# Changes to a designed binder of the flagellar FliJ protein

Target, the flagellar FliJ protein from Silvanigrellales (possibly one domain of it): MSFRFSLQRILNLREQETIDAELRVEYAKRVIAELKNMIHKERDLYFSDRDELNLCVQKAQIHKVTIYERSLNIRQGRIMELLDNLRSCQSDLEVYQQTLIQARRNQKIIEKLKEIKEKEFRRKESYKEQSVLDEVGNQKYLRTQFQEKGEE

Starting binder, a 79-residue minibinder: SEMAELAKEAFELYDELREVIEDNDGSDPDKFKKQLAATQKLLDDLIARGEKSGDTDADAKAAFSDGILPIRIALALAR

Computed backbone of the complex, before any changes:
Amino acid sequence: MSFRFSLQRILNLREQETIDAELRVEYAKRVIAELKNMIHKERDLYFSDRDELNLCVQKAQIHKVTIYERSLNIRQGRIMELLDNLRSCQSDLEVYQQTLIQARRNQKIIEKLKEIKEKEFRRKESYKEQSVLDEVGNQKYLRTQFQEKGEE
Amino acid sequence: SEMAELAKEAFELYDELREVIEDNDGSDPDKFKKQLAATQKLLDDLIARGEKSGDTDADAKAAFSDGILPIRIALALAR
């Protein structure tokens, strides 16, 4: 196993570029999941405040109605901001996924070249081995013929 | 009022969206994606009509906003 690939350093670079692209995709997926979690929690809080406001209205508690109306406004704003962030991150993820696809293609090109060169190397080694075996066989044959004729 | 009718449409759209999400079992992702896109288009239309309304009824505006927000959230979470 003495095959040495002249572009191995370039292949290593492509492999690292693929790893980096994979990590970026995974990080973006984690951020998206976290944003969805935050949206889910804010939605629950919004409707809880909505329920409390409805009770305050039924009980004619005017000072509390104002408090809950303000809270609902603030939560709606937070939810809208989170939705904008999620949309932006989802758009970024699409770009990162295309970058990963390209990185994998670039790596595969060099891997294919390595495959070709390794097959060529092994074919040449097989030819060298056969030539050595042929030479050893010829030497054994000539030695045997020389010994037979020499007796006499 | 115009805004009250829009609020009713928003609640109906949310009910339709909920059914789309609940019926989705993952067997036809292209169909689900098209259903979400159709819902987004209807939501965009509702929002535009609400913005064009001159109705000043504060209670109707609040009902409309309450109807729109769950649709936005459900669409975003479903994607």

The structures described here are computed models, and the verdicts on binding come from scoring the interfaces in those models, not from any measurement.

## Round 1: D66T + L69Q

Our model suggests that D66T + L69Q severely hinders recognition of the target. Both positions lie on the binder's third helix. In the starting design, D66 formed a hydrogen bond to the target's Y46 and a salt bridge with its R50, while L69 rested against the target's Y46 and I79. With the changes in place the model no longer settled on a binding arrangement, so no new contacts can be read. Threonine has no charge to offer R50, and glutamine puts a polar group where an apolar one had been; either could account for the loss, and the round cannot separate them. The starting design remained the running best.

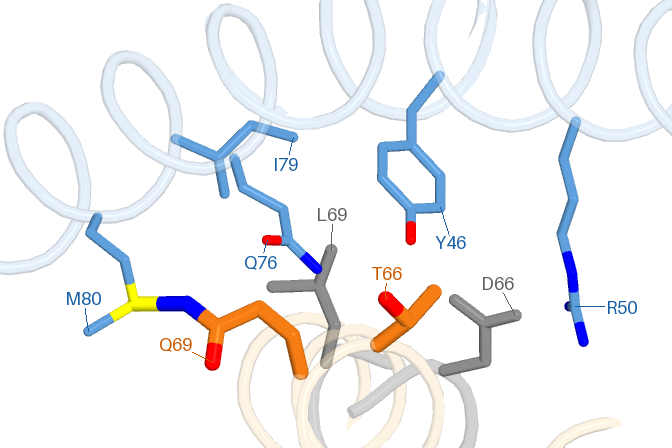
Close-up of D66T and L69Q, with the old side chains in gray, the new ones in orange and the target's Y46, R50, Q76, I79 and M80 in blue. Each close-up shows one of several predicted models, with close polar atoms joined by dashes; the discussion ignores those that don't recur across predictions.

## Round 2: R72M

Following R72M, the target is predicted to be bound better than by the running best. Residue 72, also on helix 3, had been an arginine lying against the target's M80. The methionine kept that contact and added one with the target's L83, and the neighboring I73 of the binder came into contact with the target's I39. An uncharged, apolar side chain probably suits this apolar patch better than a charged one. The change was carried forward, making the R72M design the new running best.

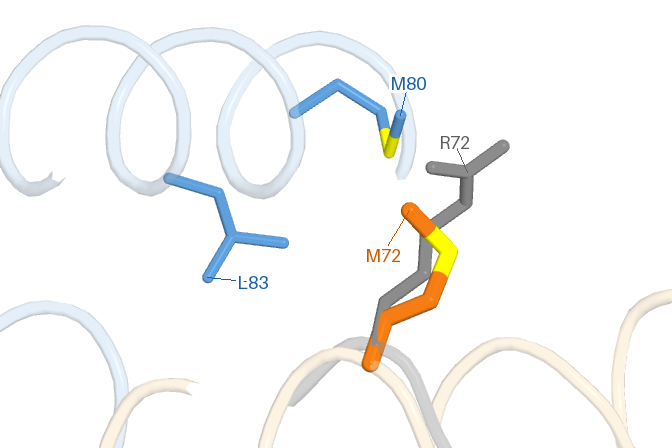
Close-up of R72M beside the target's M80 and L83.

## Round 3: R79S

The R79S variant was built from the running best; toward the target, it is predicted to be the weaker binder. R79 is the last residue of the binder, in a loop after helix 3, and its backbone made a hydrogen bond to the target's K36. That bond does not depend on the side chain, and it was still present with serine. The listed contacts therefore do not explain the decline. Serine is shorter and lacks arginine's positive charge, but how that matters here is unclear. The change was dropped.

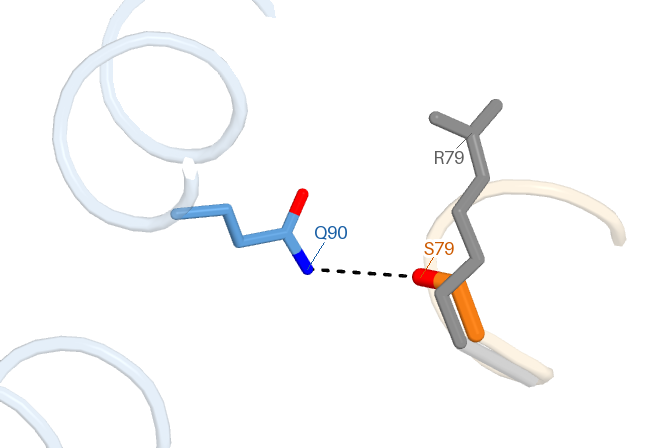
Close-up of R79S, with the target's Q90 drawn.

## Round 4: P70D + L77A

For P70D + L77A, the modelled consequence for complex formation with the target was a large loss. Before the changes, the binder's P70 sat against the target's F47, and L77, farther along the same helix, covered the target's K36 and H40. Afterward no reliable binding arrangement emerged. Aspartate sets a charge in front of an aromatic ring, and alanine is much smaller than leucine, so both changes plausibly cost apolar contact. Their shares cannot be told apart. The running best stayed the R72M design.

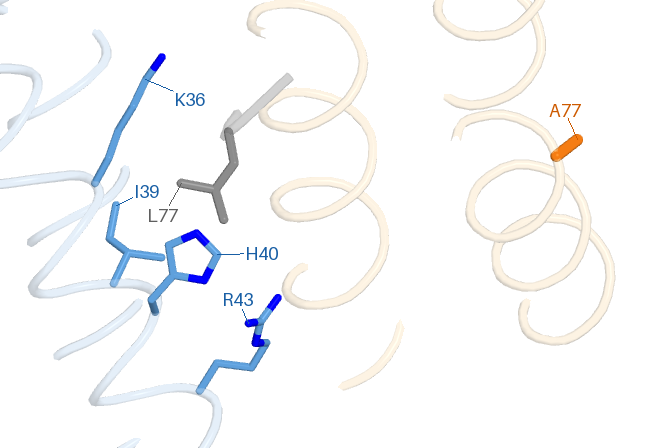
Close-up of L77A, laid onto the earlier design's pose, with the target's K36, I39, H40 and R43.

## Round 5: M72V

Regarding the target, the M72V variant was predicted to be a far worse binder than the running best. M72 had been touching the target's M80 and L83. Valine is apolar too, yet the model could not place the variant with any confidence. Since polarity hardly changed, size is the likelier issue: valine is shorter than methionine and may not fill the same space. Methionine was kept at 72.

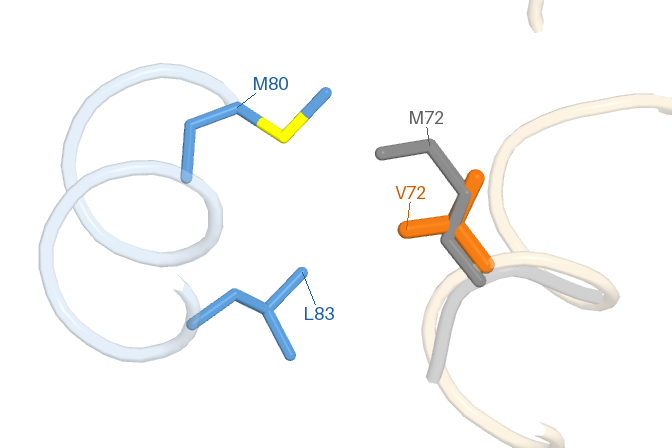
Close-up of M72V beside the target's M80 and L83.

## Round 6: I73M

Our model suggests that I73M strongly hinders recognition of the target. In the running best, I73 lay among the target's I39, R43 and I79. Methionine is also apolar, but it is longer and unbranched, and the variant had no dependable modelled pose. The inference is that this spot depends on the side chain's shape as well as its apolar character. Isoleucine stayed in the running best.

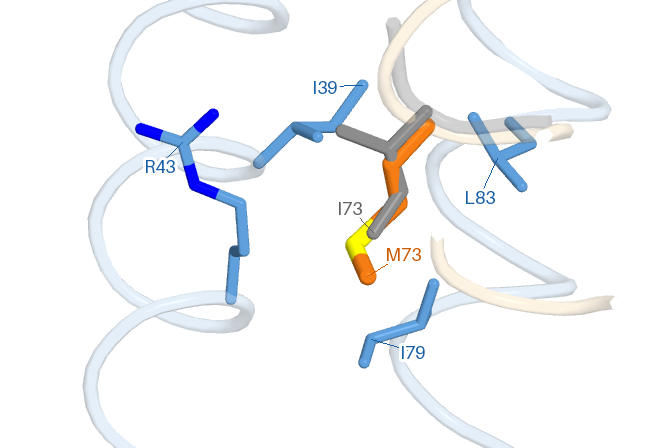
Close-up of I73M, with the target's I39, R43, I79 and L83.

## Round 7: S65Y + M72L

Following S65Y + M72L, the target is predicted to be bound much worse than by the running best. S65, near the start of the binding stretch of helix 3, made only slight contact with the target's Q76, whereas M72 lay against the target's M80 and L83. The new contacts are unknown because the modelled complex was not trustworthy. Tyrosine is far bulkier than serine and may have crowded the interface, but leucine changed at the same time, so neither can be blamed alone. Both changes were set aside.

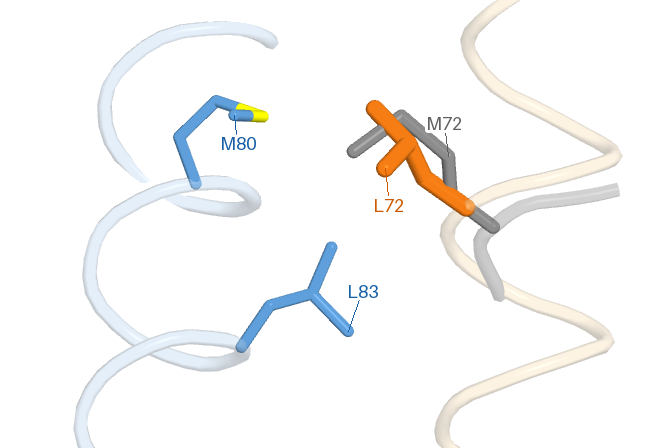
Close-up of M72L beside the target's M80 and L83.

## Round 8: D66Y + R79Q

The D66Y + R79Q variant was built from the running best; toward the target, it is predicted to be by far the weaker binder. D66 had been bonded to the target's Y46, paired by charge with its R50 and in contact with its F47. R79 contributed its backbone hydrogen bond to the target's K36. Once again, no convincing complex was modelled. Tyrosine is uncharged and cannot form the salt bridge with R50, which is a plausible cause, though the change at 79 may have contributed. The running best was unchanged.

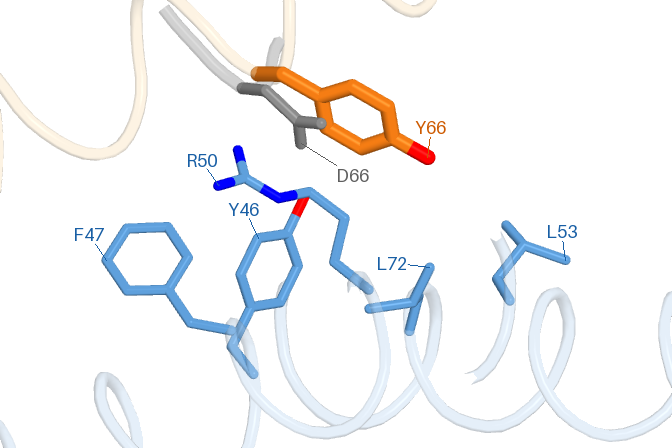
Close-up of D66Y, with the target's Y46, F47, R50, L53 and L72.

## Round 9: L69V

For L69V, the modelled consequence for complex formation with the target was a large loss. The binder's L69 had been pressed against the target's Y46 and I79. Valine keeps the apolar character but is slightly smaller, and with it the predicted binding arrangement became unreliable. Here the position was tested alone, so the loss belongs to this change. A likely reading is that the smaller side chain fills the site less well. Leucine was retained.

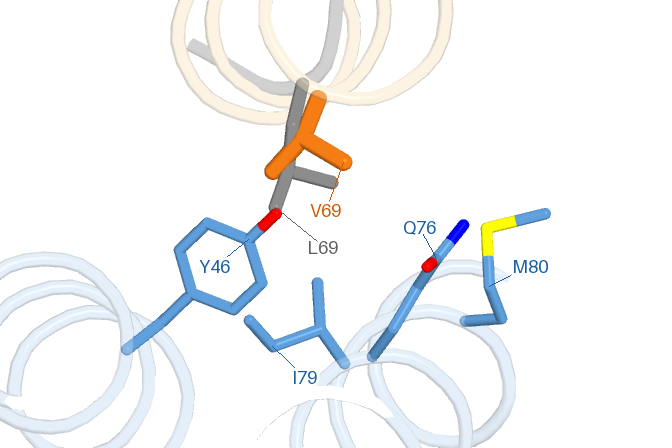
Close-up of L69V, with the target's Y46, Q76, I79 and M80.

## Round 10: I73T

Regarding the target, the I73T variant was predicted to be a far worse binder than the running best. I73 was still surrounded by the target's I39, R43 and I79. Threonine is branched like isoleucine, but it is smaller and carries a polar hydroxyl, and the model found no firm pose for it. Lost apolar surface is the probable reason. The design went on with I73.

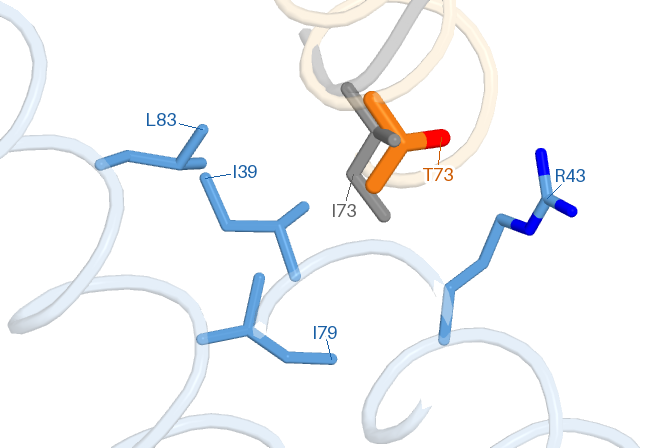
Close-up of I73T, with the target's I39, R43, I79 and L83.

## Round 11: M72W + I73Y

Our model suggests that M72W + I73Y greatly hinders recognition of the target. M72 had been in contact with the target's M80 and L83, and I73 with its I39, R43 and I79. Both replacements are large and aromatic, and the complex could no longer be modelled with confidence. Too much bulk in a closely packed region is a reasonable inference, although the pair does not show which residue did more harm. Neither was carried forward.

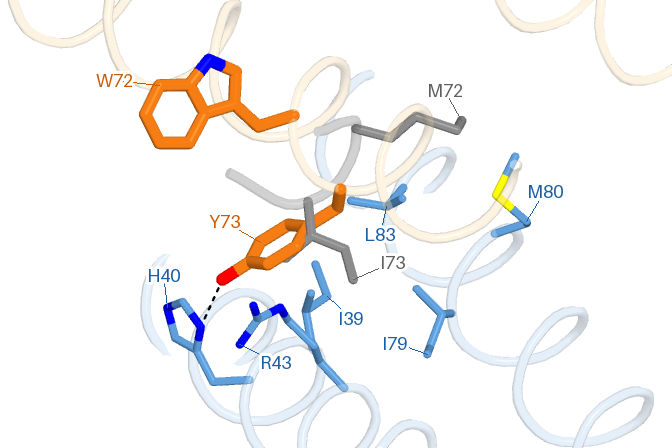
Close-up of M72W and I73Y, with the target's I39, H40, R43, I79, M80 and L83.

## Round 12: D59A

Following D59A, the target is predicted to be bound better than by the running best. D59 is on helix 3 but had no lasting contact with the target, and neither did the alanine that replaced it. The change removes a negative charge from the binder, but the contacts do not show why that should help. D59A was carried forward, joining R72M in the new running best.

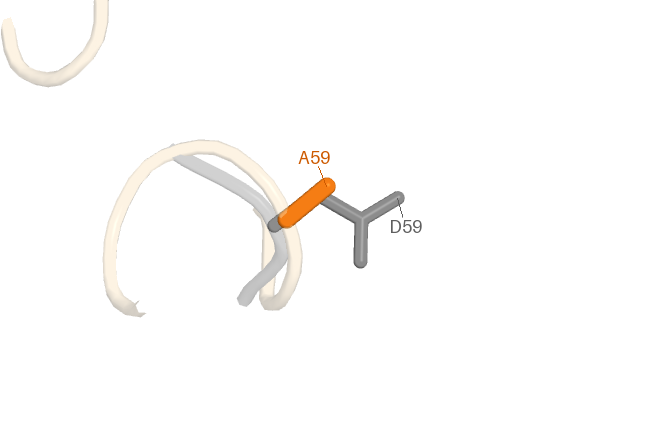
Close-up of D59A, where no target residue is close enough to be drawn.

## Round 13: L42K + M72Q

The L42K + M72Q variant was built from the running best; toward the target, it is predicted to be the weaker binder. L42 is on helix 2 and had no lasting contact with the target before or after the change. M72 touched the target's M80, and so did glutamine. The contact survived, then, but with a polar side chain against an apolar partner, which may be less favorable. A contribution from L42K cannot be excluded. The running best held.

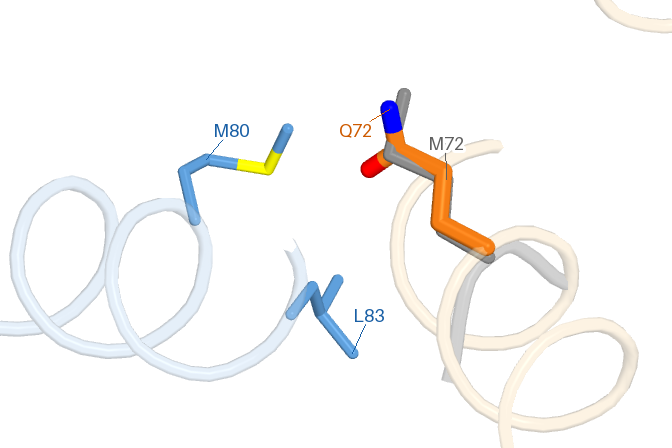
Close-up of M72Q beside the target's M80 and L83.

## Round 14: S65A

For S65A, the modelled consequence for complex formation with the target was a loss. S65 had only light contact with the target's Y46 and Q76, and alanine had no steady contact at all. Alanine lacks serine's hydroxyl, so a small polar group near these two residues may be worth keeping. Serine remained in place.

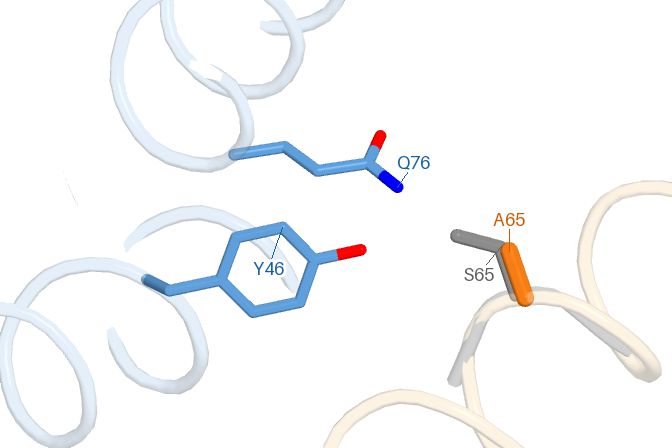
Close-up of S65A, with the target's Y46 and Q76.

## Round 15: M72L

Regarding the target, the M72L variant was predicted to be a worse binder than the running best. This isolated a change seen earlier alongside S65Y. Leucine, like methionine, lay against the target's M80, so the contact list does not account for the decline. Leucine is apolar but shorter, and reach may matter here. Methionine was kept.

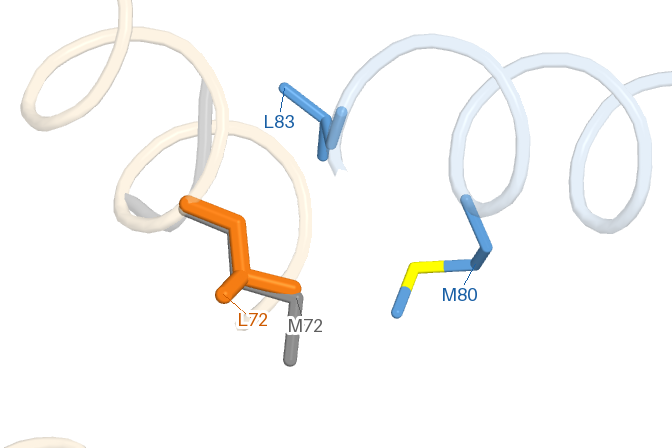
Close-up of M72L beside the target's M80 and L83.

## Round 16: D66E + A76E

Our model suggests that D66E + A76E severely hinders recognition of the target. D66 was bonded to the target's Y46, formed a salt bridge with R50 and touched F47. A76, near the end of helix 3, came only lightly near the target's K36, L83, L86 and Q90. No credible pose was obtained. Glutamate preserves the charge at 66 but is longer, while at 76 it brings both bulk and charge close to two leucines. Either may be responsible. The running best did not change.

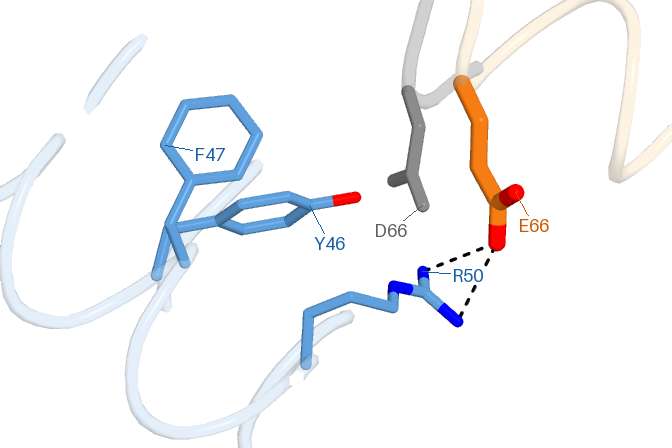
Close-up of D66E, with the target's Y46, F47 and R50.

## Round 17: E19K + P70A

Following E19K + P70A, the target is predicted to be bound far better than by the running best. E19, on helix 1, had no lasting contact with the target, and nor did its lysine replacement. P70 had rested against the target's F47; the smaller alanine only grazed it. Elsewhere, the binder's D66 gained contact with the target's Y46, and L77 with its I39. These gains may be part of the improvement, but the contacts do not show which change brought it about. Both were carried forward.

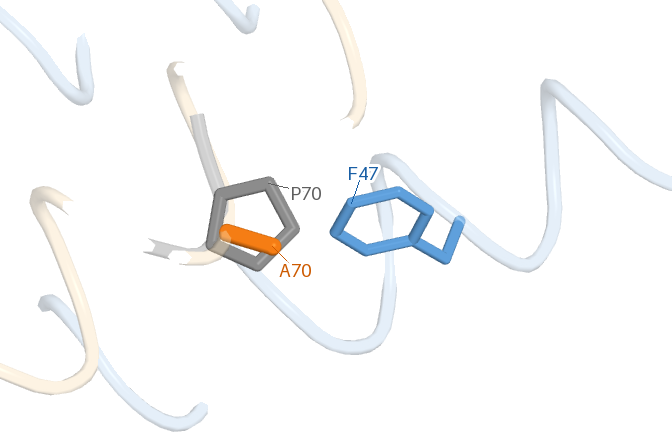
Close-up of P70A beside the target's F47.

## The best design

The overall best is the Round 17 design, which carries E19K, D59A, P70A and R72M. It is predicted to bind far better than the starting design, with a confidently modelled interface.

Best design: SEMAELAKEAFELYDELRKVIEDNDGSDPDKFKKQLAATQKLLDDLIARGEKSGDTDAAAKAAFSDGILAIMIALALAR

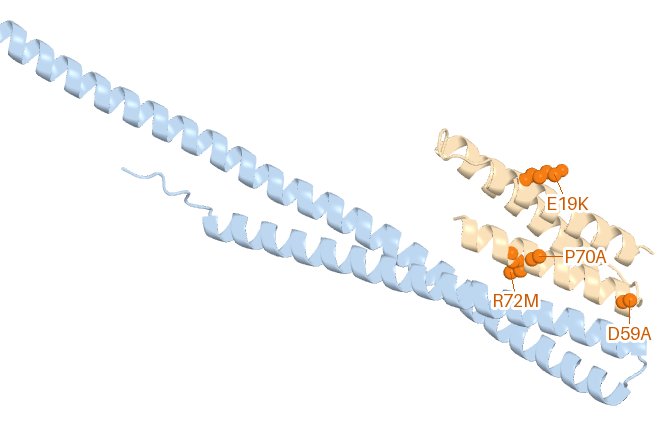
The whole final complex, with the target in pale blue, the binder in pale orange and the side chains that differ from the start as orange spheres.

## What this target wants from a binder

The predictions favor a single binder helix, helix 3, laid against the target's helices. At 66 they favor aspartate, which answers the target's Y46 and R50. Threonine, tyrosine and glutamate all fared much worse there, though always alongside another change.

The apolar positions are 69, 72, 73 and 77. Leucine at 69 meets the target's Y46 and I79, and even valine was a poor substitute. Isoleucine at 73 fits among I39, R43 and I79; methionine and threonine each failed alone. Methionine at 72 suits M80 and L83 better than arginine, valine or leucine did, and tryptophan and glutamine did no better in paired changes. Leucine at 77 covers K36, I39 and H40, but its one test, as alanine, was paired with P70D.

Around this core, the predictions favor a small serine at 65 over alanine, and arginine at the chain's end over serine. Alanine at 70 appeared in the best design, but its benefit is not separated from that of E19K. Changes away from the target can matter too, as D59A showed, even when contacts offer no reason.

What the predictions advise against is trimming or reshaping the apolar side chains, placing polar groups among them, or giving up the aspartate at 66.